# Side-chain swaps in a minibinder against cytidine deaminase

The target was cytidine deaminase from Actinomycetes.

Target sequence: MTQVPDSVDWELLRGEAVAVCARAYVPYSRFPVGVAALTTRGRILTGCNVENAAYGVVLCAECGLVSSLYGTGESRGDGPVLDHEAERELLVALSCVDGNGTPITPCGRCRQLLFEHASPDMLIEMDGGPPLPLTDLLPHAFGAPNLGAVATAAATLKGDS

Starting minibinder: NKLKEEIGKDMLERLYGQKRIPYEFLLRNQNNDDVKKEKEMAQSLYDEISEQISETKRIYLGQ

The two are predicted to dock like this:
Amino acid sequence: MTQVPDSVDWELLRGEAVAVCARAYVPYSRFPVGVAALTTRGRILTGCNVENAAYGVVLCAECGLVSSLYGTGESRGDGPVLDHEAERELLVALSCVDGNGTPITPCGRCRQLLFEHASPDMLIEMDGGPPLPLTDLLPHAFGAPNLGAVATAAATLKGDS
Amino acid sequence: NKLKEEIGKDMLERLYGQKRIPYEFLLRNQNNDDVKKEKEMAQSLYDEISEQISETKRIYLGQ
């Protein structure tokens, strides 16, 4: 019998997000962000934002986390780097915090970034309420099915926008 | 006041890092009965660290 089979330890996840937030490189805004996420394989991944004097190349905390989802995976020596089968490791829960350790929602760009790699029921920690599904924060998310739908619409020679 | 809160936050950071290890093991193995003894040890450690976190929050953060 185990105490953790069906629930996310949100306090632990938030604590990991707080810890990595302190490593952020934010000399320009002084607004550090840390994230921690749980995966379908029972891993916790983290990320923090990394600013740049050139604003267009700022890395959000979620970028580093998603990169780690693939970059810190298991063995790479005997199989394809990515398999499109349903066994792909996905994100199931995420906590995102500011420099005070307060939960904040990911920005719109980062919500779309997370969506590509999220399990269908992925939850995001909220400040002062229960966790919400990522889909509630991005109700018109764009994904691979949308790319197929756009291609089909264009092929019917109707430019309905 | 502020110093006590900072000490408490530092202690919590360390405890969360320690708690992560048994938590990930339990999740990865929740349907694996071949490692029952190891799961029992991990559960005990997870529970002990959880209690230490609660005590730290109570003593240093007033929670």

Every structure described here is a computer model, and every gain or loss is a calculated estimate rather than a measurement.

## Y16F/S44T

The first candidate, Y16F/S44T, ranked higher than the starting design. On the binder's first helix, Tyr16 had rested against the target's Glu11, Leu12 and Gly15 and hydrogen-bonded to Glu11. Phenylalanine gave up that bond but kept the packing, suggesting that the ring mattered more than its hydroxyl. Position 44, on the second helix, made no steady target contact as serine or threonine. Both swaps were carried forward, forming the current lead.

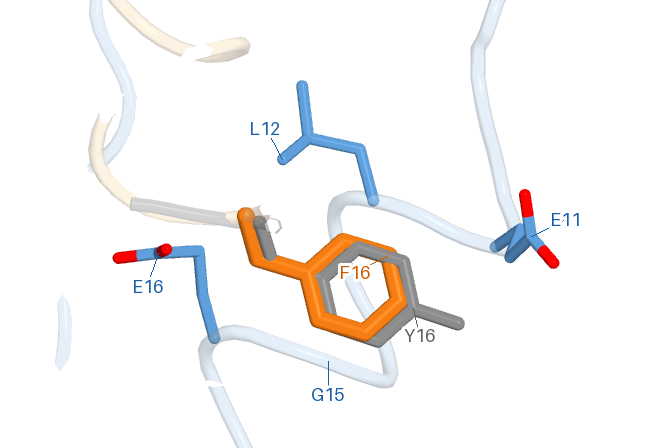
Y16F beside target Glu11, Leu12, Gly15 and Glu16, with the old side chain gray, the new one orange and target residues blue. Only one of the repeated predictions is pictured each time, with dashes for its possible hydrogen bonds; the discussion ignores those that don't recur across predictions.

## F16N/K19F/Y23F/L27V

Predicted affinity fell sharply with F16N/K19F/Y23F/L27V, and the candidate could not be placed reliably on the target. Binder Lys19 had formed a salt bridge with target Asp9, Tyr23 had hydrogen-bonded to the backbone of target Ser7 and Asp9, and Leu27 had lain against target Pro5, Leu38 and Gly42. The swaps removed a charge, a hydroxyl, some aliphatic reach and the ring at 16, any of which might have mattered.

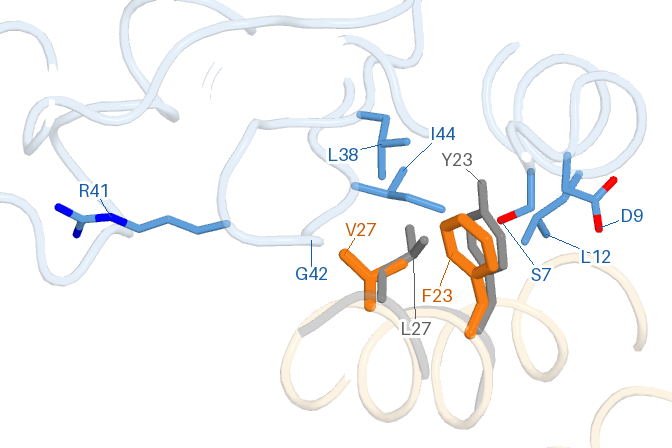
Y23F and L27V overlaid on the earlier pose, near target Ser7, Asp9, Leu38 and Ile44.

## F16M/Y23W/E24G/Q30R

The calculation strongly disfavored F16M/Y23W/E24G/Q30R, finding no dependable binding mode. Binder Tyr23 had fitted against target Asp9, Leu12 and Ile44, where tryptophan may have been too bulky. Glycine removed the Glu24 side chain, losing a residue hydrogen-bonded to the target's Ile44 backbone, and could also have loosened the helix. Methionine replaced the ring at 16, while the binder's loop residue Gln30 had no steady contact to lose.

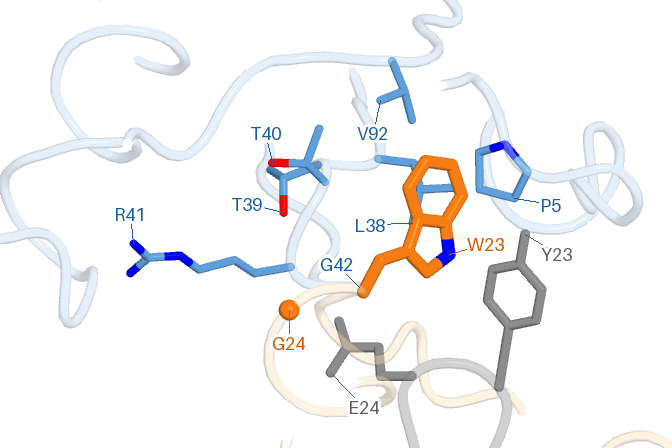
Y23W and E24G superimposed on the earlier pose, with target Pro5, Leu38, Arg41 and Gly42.

## R20Y/E24S/R28D/Y46H

R20Y/E24S/R28D/Y46H ranked far lower, with its position on the target unresolved. In the current lead, Arg20 formed a salt bridge with target Glu16 and both packed against and hydrogen-bonded to target Ile44. Tyrosine could not supply that positive charge. The other swaps altered the binder's contacts from Glu24 to target Ile44, Arg28 to Gly42 and Tyr46 to Asp9, so the loss could not be traced to one site.

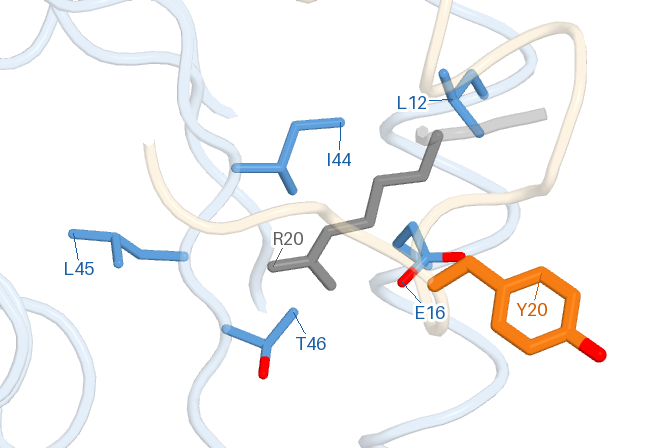
R20Y set onto the earlier pose, near target Leu12, Glu16 and Ile44.

## F16N/Y23K/L27Q/Q30I

F16N/Y23K/L27Q/Q30I was expected to hurt binding badly, and no trustworthy complex emerged. Binder Phe16, Tyr23 and Leu27 had covered largely nonpolar target surface, including Leu12, Ile44 and Leu38. Polar or charged replacements probably paid more to shed water and packed less well. The new isoleucine occupied a loop position that had no steady target contact.

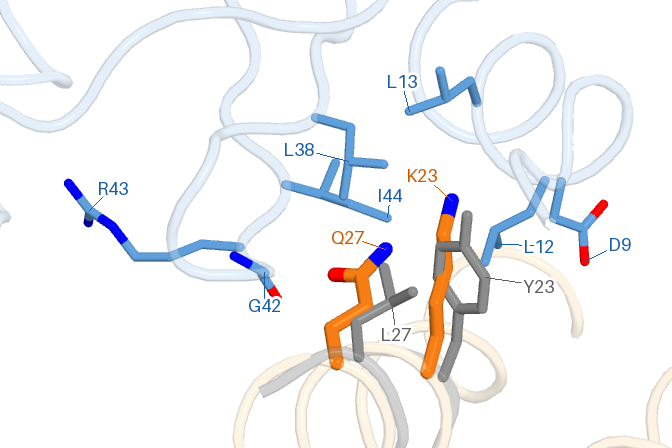
Y23K and L27Q overlaid on the earlier pose, among target Asp9, Leu12, Leu38 and Ile44.

## G17E/Y23D

With G17E/Y23D, predicted affinity dropped steeply and the binder's placement became uncertain. Binder Gly17 had hydrogen-bonded through its backbone to target Glu16, and Tyr23 had lain against target Asp9. Each swap therefore put an acid near an acid, making repulsion a plausible cause. Aspartate also lacked the ring that had covered target Leu12 and Ile44.

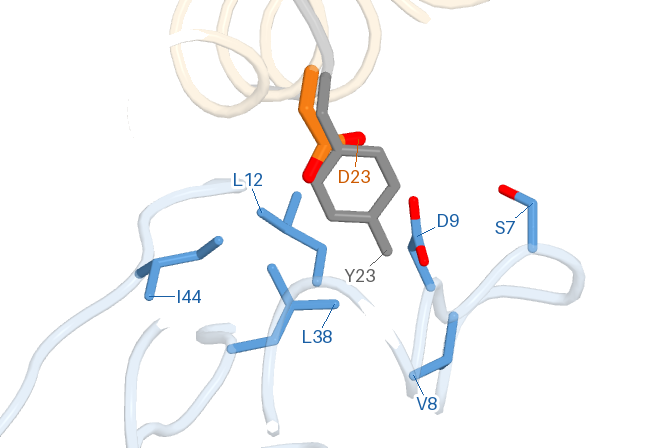
Y23D placed on the earlier pose, near target Asp9, Leu12 and Ile44.

## D10E/E13A/R28Q/E51A

D10E/E13A/R28Q/E51A was predicted to strengthen binding. Near the end of the binder's first helix, Arg28 had simply leaned on target Gly42, whereas glutamine kept that contact and added a hydrogen bond to its backbone. Binder Glu13 had packed against target Ala19, which the smaller alanine only grazed. Positions 10 and 51 had no steady contact before or after. The new hydrogen bond was a plausible contributor, though it was not tested alone. All four swaps entered the current lead.

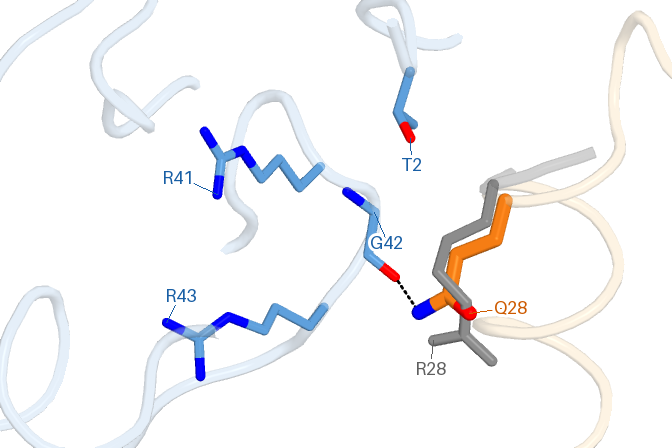
R28Q beside target Arg41, Gly42 and Arg43.

## F16R/E24Y/L27E/Q28L

F16R/E24Y/L27E/Q28L ranked far below the current lead and yielded no credible docking arrangement. Charges replaced the binder's nonpolar Phe16 and Leu27, which had faced target Leu12 and Leu38, respectively. Leucine at 28 had no side-chain group to bond with the target's Gly42 backbone, and tyrosine at 24 replaced the carboxylate beside target Arg43 and Ile44. The chemistry appeared mismatched at several sites.

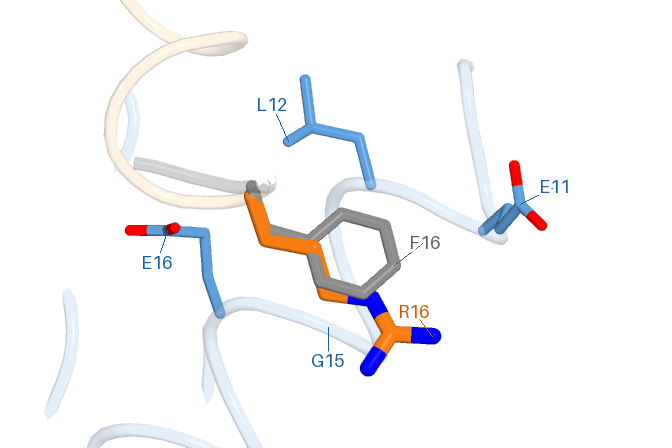
F16R superimposed on the earlier pose, by target Glu11, Leu12 and Gly15.

## F16Y/Q18R

Binding was predicted to weaken greatly with F16Y/Q18R, which left the pose in doubt. Tyrosine at 16 had sat against target Glu11, Leu12 and Gly15 in the starting design, and binder Gln18 had no steady target contact. The contacts did not explain so large a loss, and the hydroxyl alone could not be blamed.

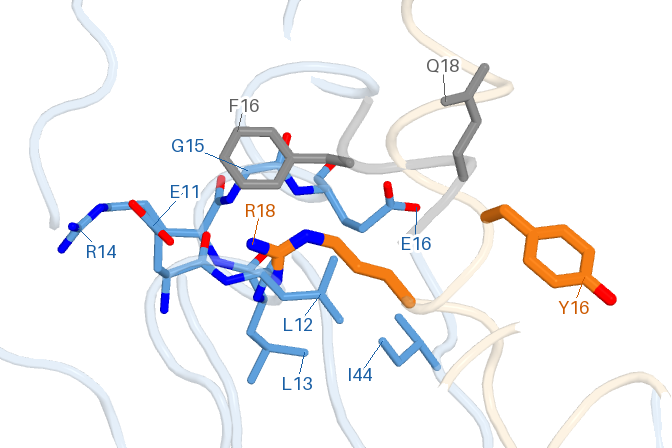
F16Y and Q18R overlaid on the earlier pose, near target Glu11, Leu12, Arg14 and Gly15.

## A13V/R20N/N31H/Y46E

The candidate A13V/R20N/N31H/Y46E was heavily disfavored, with no reliable fit to the target. Asparagine lacked the length and charge with which binder Arg20 had engaged target Glu16 and Ile44. On the second helix, glutamate replaced Tyr46, a hydrogen-bond donor to target Asp9, with a like charge. These seemed likelier causes than the changes at Ala13, which only brushed the target, or Asn31, which had no steady contact.

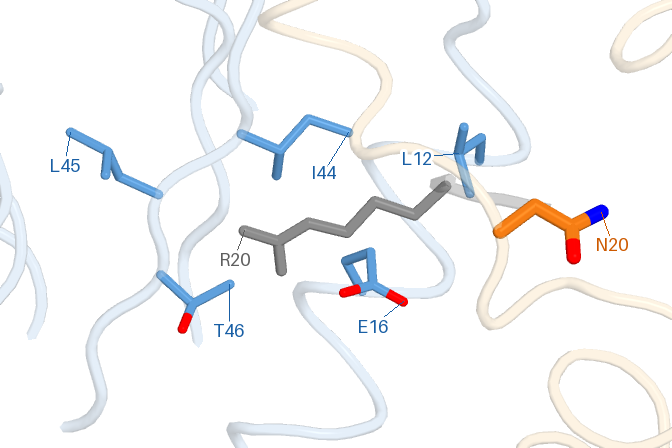
R20N set onto the earlier pose, with target Leu12, Glu16 and Ile44.

## F16R/K19W/E24M/Y46H

Predicted affinity fell a long way for F16R/K19W/E24M/Y46H, and the modelled complex was unreliable. Both binder partners of target Asp9 outside position 23 were changed: tryptophan could not form Lys19's salt bridge, and histidine may have been too short to replace Tyr46. The binder also lost the Phe16 ring and the Glu24 carboxylate, which methionine could not replace as a hydrogen-bond acceptor.

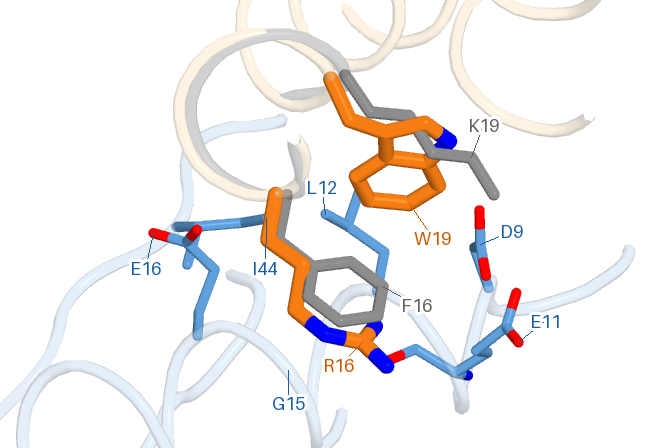
F16R and K19W placed on the earlier pose, near target Asp9, Glu11 and Leu12.

## K19Q/Q30S

K19Q/Q30S ranked much lower and did not settle into a convincing pose. Binder Lys19 had paired its charge with target Asp9 while lying against Leu12, whereas Gln30 had only skimmed target Pro5 and Asp6. Glutamine at 19 was polar but neutral, so the missing salt bridge was the more likely explanation.

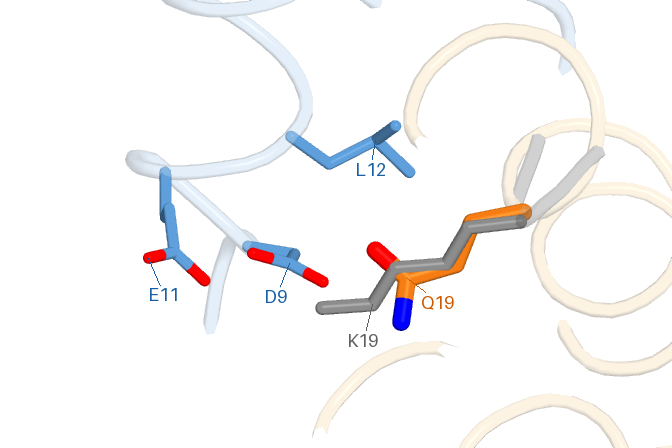
K19Q overlaid on the earlier pose, beside target Asp9, Glu11 and Leu12.

## E24K/N31K

The calculation went strongly against E24K/N31K and could not locate the binder with confidence. Binder Glu24 had packed against target Arg43 and hydrogen-bonded to the Ile44 backbone. Lysine could not accept such a bond and brought positive charge toward the arginine. Because binder Asn31 had no steady contact, position 24 was the likelier source of the loss.

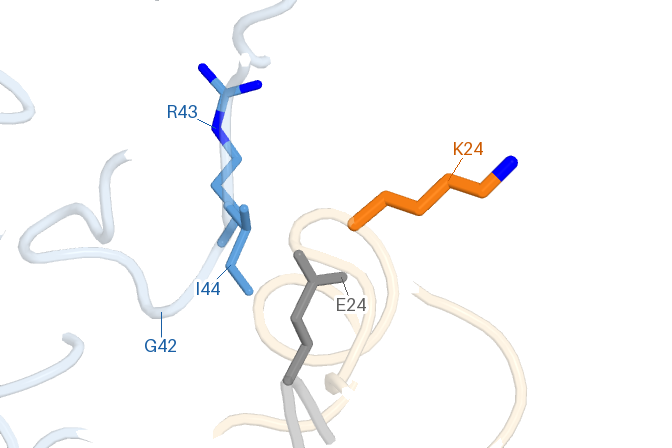
E24K superimposed on the earlier pose, by target Gly42, Arg43 and Ile44.

## F16L/E24D

F16L/E24D was expected to hurt considerably, and its binding mode was uncertain. Both swaps were conservative. Leucine stayed nonpolar but lacked the flat face that Phe16 had presented to target Glu11, Leu12 and Gly15. Aspartate kept the charge but, being a methylene shorter, may have fallen short of the target's Ile44 backbone. Shape and reach appeared to matter at one or both sites.

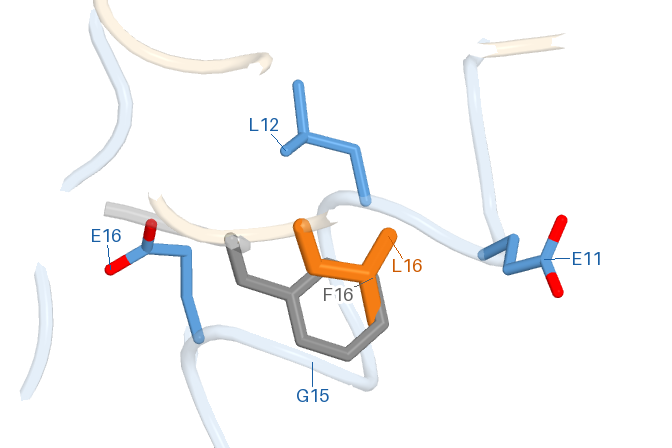
F16L beside target Glu11, Leu12, Gly15 and Glu16.

## K9R/Q52M

Predicted affinity rose with K9R/Q52M. Neither position 9, on the binder's first helix, nor position 52, on its second, touched the target steadily before or after. The contacts thus offered no explanation, although an effect on the binder's own fold was possible. Both swaps were kept in the current lead.

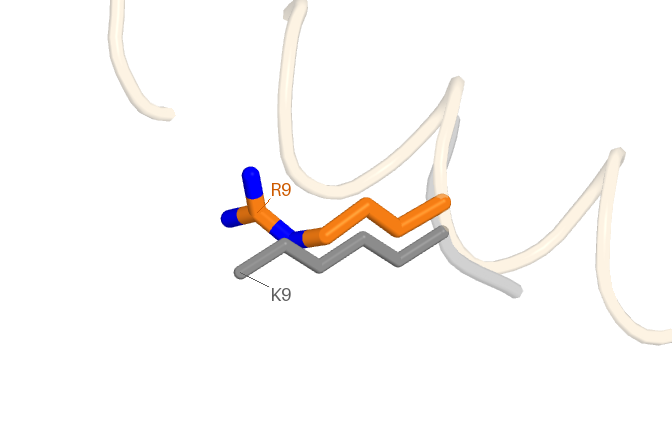
K9R, with no target residue close enough to be drawn.

## R20K/N31R

R20K/N31R ranked far lower, and no well-defined complex was found. Lysine preserved the charge of binder Arg20 but not its broad guanidinium group, which probably helped it engage target Glu16 and the Ile44 backbone at once. Charge alone seemed insufficient, although the swap at Asn31, a loop residue without steady contact, could also have contributed.

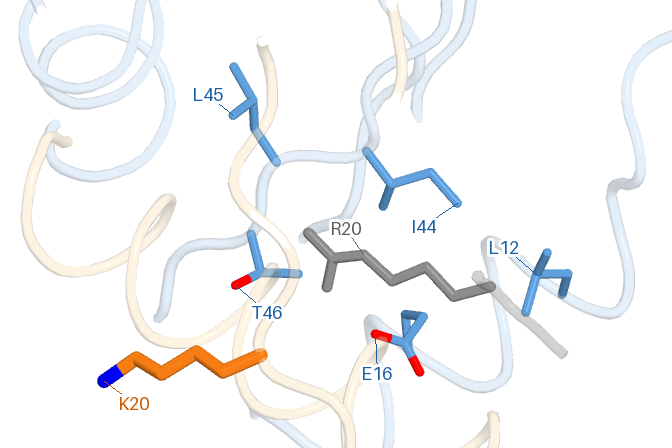
R20K set onto the earlier pose, near target Leu12, Glu16 and Ile44.

## R20L/E24R

R20L/E24R was predicted to weaken binding severely, leaving the binder without a dependable pose. Binder Arg20 and Glu24 had both hydrogen-bonded to the target's strand at Ile44. Leucine could offer neither that bond nor the salt bridge to target Glu16, and arginine at 24 probably faced repulsion from target Arg43.

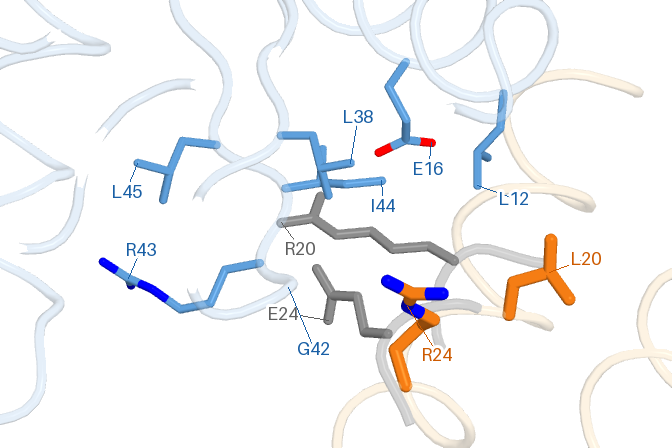
R20L and E24R overlaid on the earlier pose, with target Glu16, Arg43 and Ile44.

## What the target wants from a binder

The best design overall was the K9R/Q52M candidate, which also carried Y16F/S44T and D10E/E13A/R28Q/E51A. It ranked far higher than the starting design, and its interface was predicted with confidence.

Final sequence: NKLKEEIGREMLARLFGQKRIPYEFLLQNQNNDDVKKEKEMAQTLYDEISAMISETKRIYLGQ

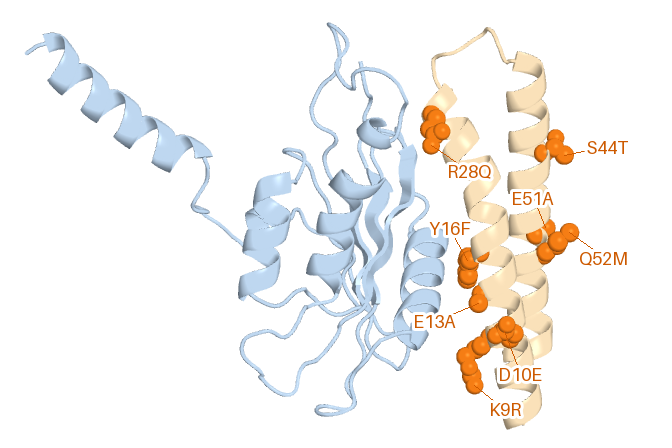
The final complex, with the target pale blue, the binder pale orange and side chains that differ from the start as orange spheres.

The predictions favored a binder whose first helix carried most of the interface. They preferred Phe16 against the target's helix at Glu11, Leu12 and Gly15, Tyr23 over Leu12 and Ile44 with a hydrogen bond to the Asp9 backbone, and nonpolar Leu27 against Pro5, Leu38 and Gly42.

Around this packing, they favored long polar side chains matched to their partners. Binder Lys19 paired with target Asp9 and Glu11, Arg20 bridged Glu16 and the Ile44 backbone, Glu24 bonded to Ile44 beside Arg43, and Gln28 reached the Gly42 backbone. Further support came from the binder's Gly17 backbone at target Glu16, Gln30 at Asp6, Tyr46 at Asp9 and Lys57 at Glu11.

The calculations disfavored candidates that put charges on the packing positions, acids near target Asp9 or Glu16, or bases near target Arg43. Even those containing close substitutes, such as Leu16, Lys20 or Asp24, fared poorly. Since swaps always came in groups, these individual preferences remained inferences. The favored course was to preserve the size and charge of binder residues 19, 20, 23, 24 and 27, keep an aromatic ring at 16, and explore the edges of the interface and beyond.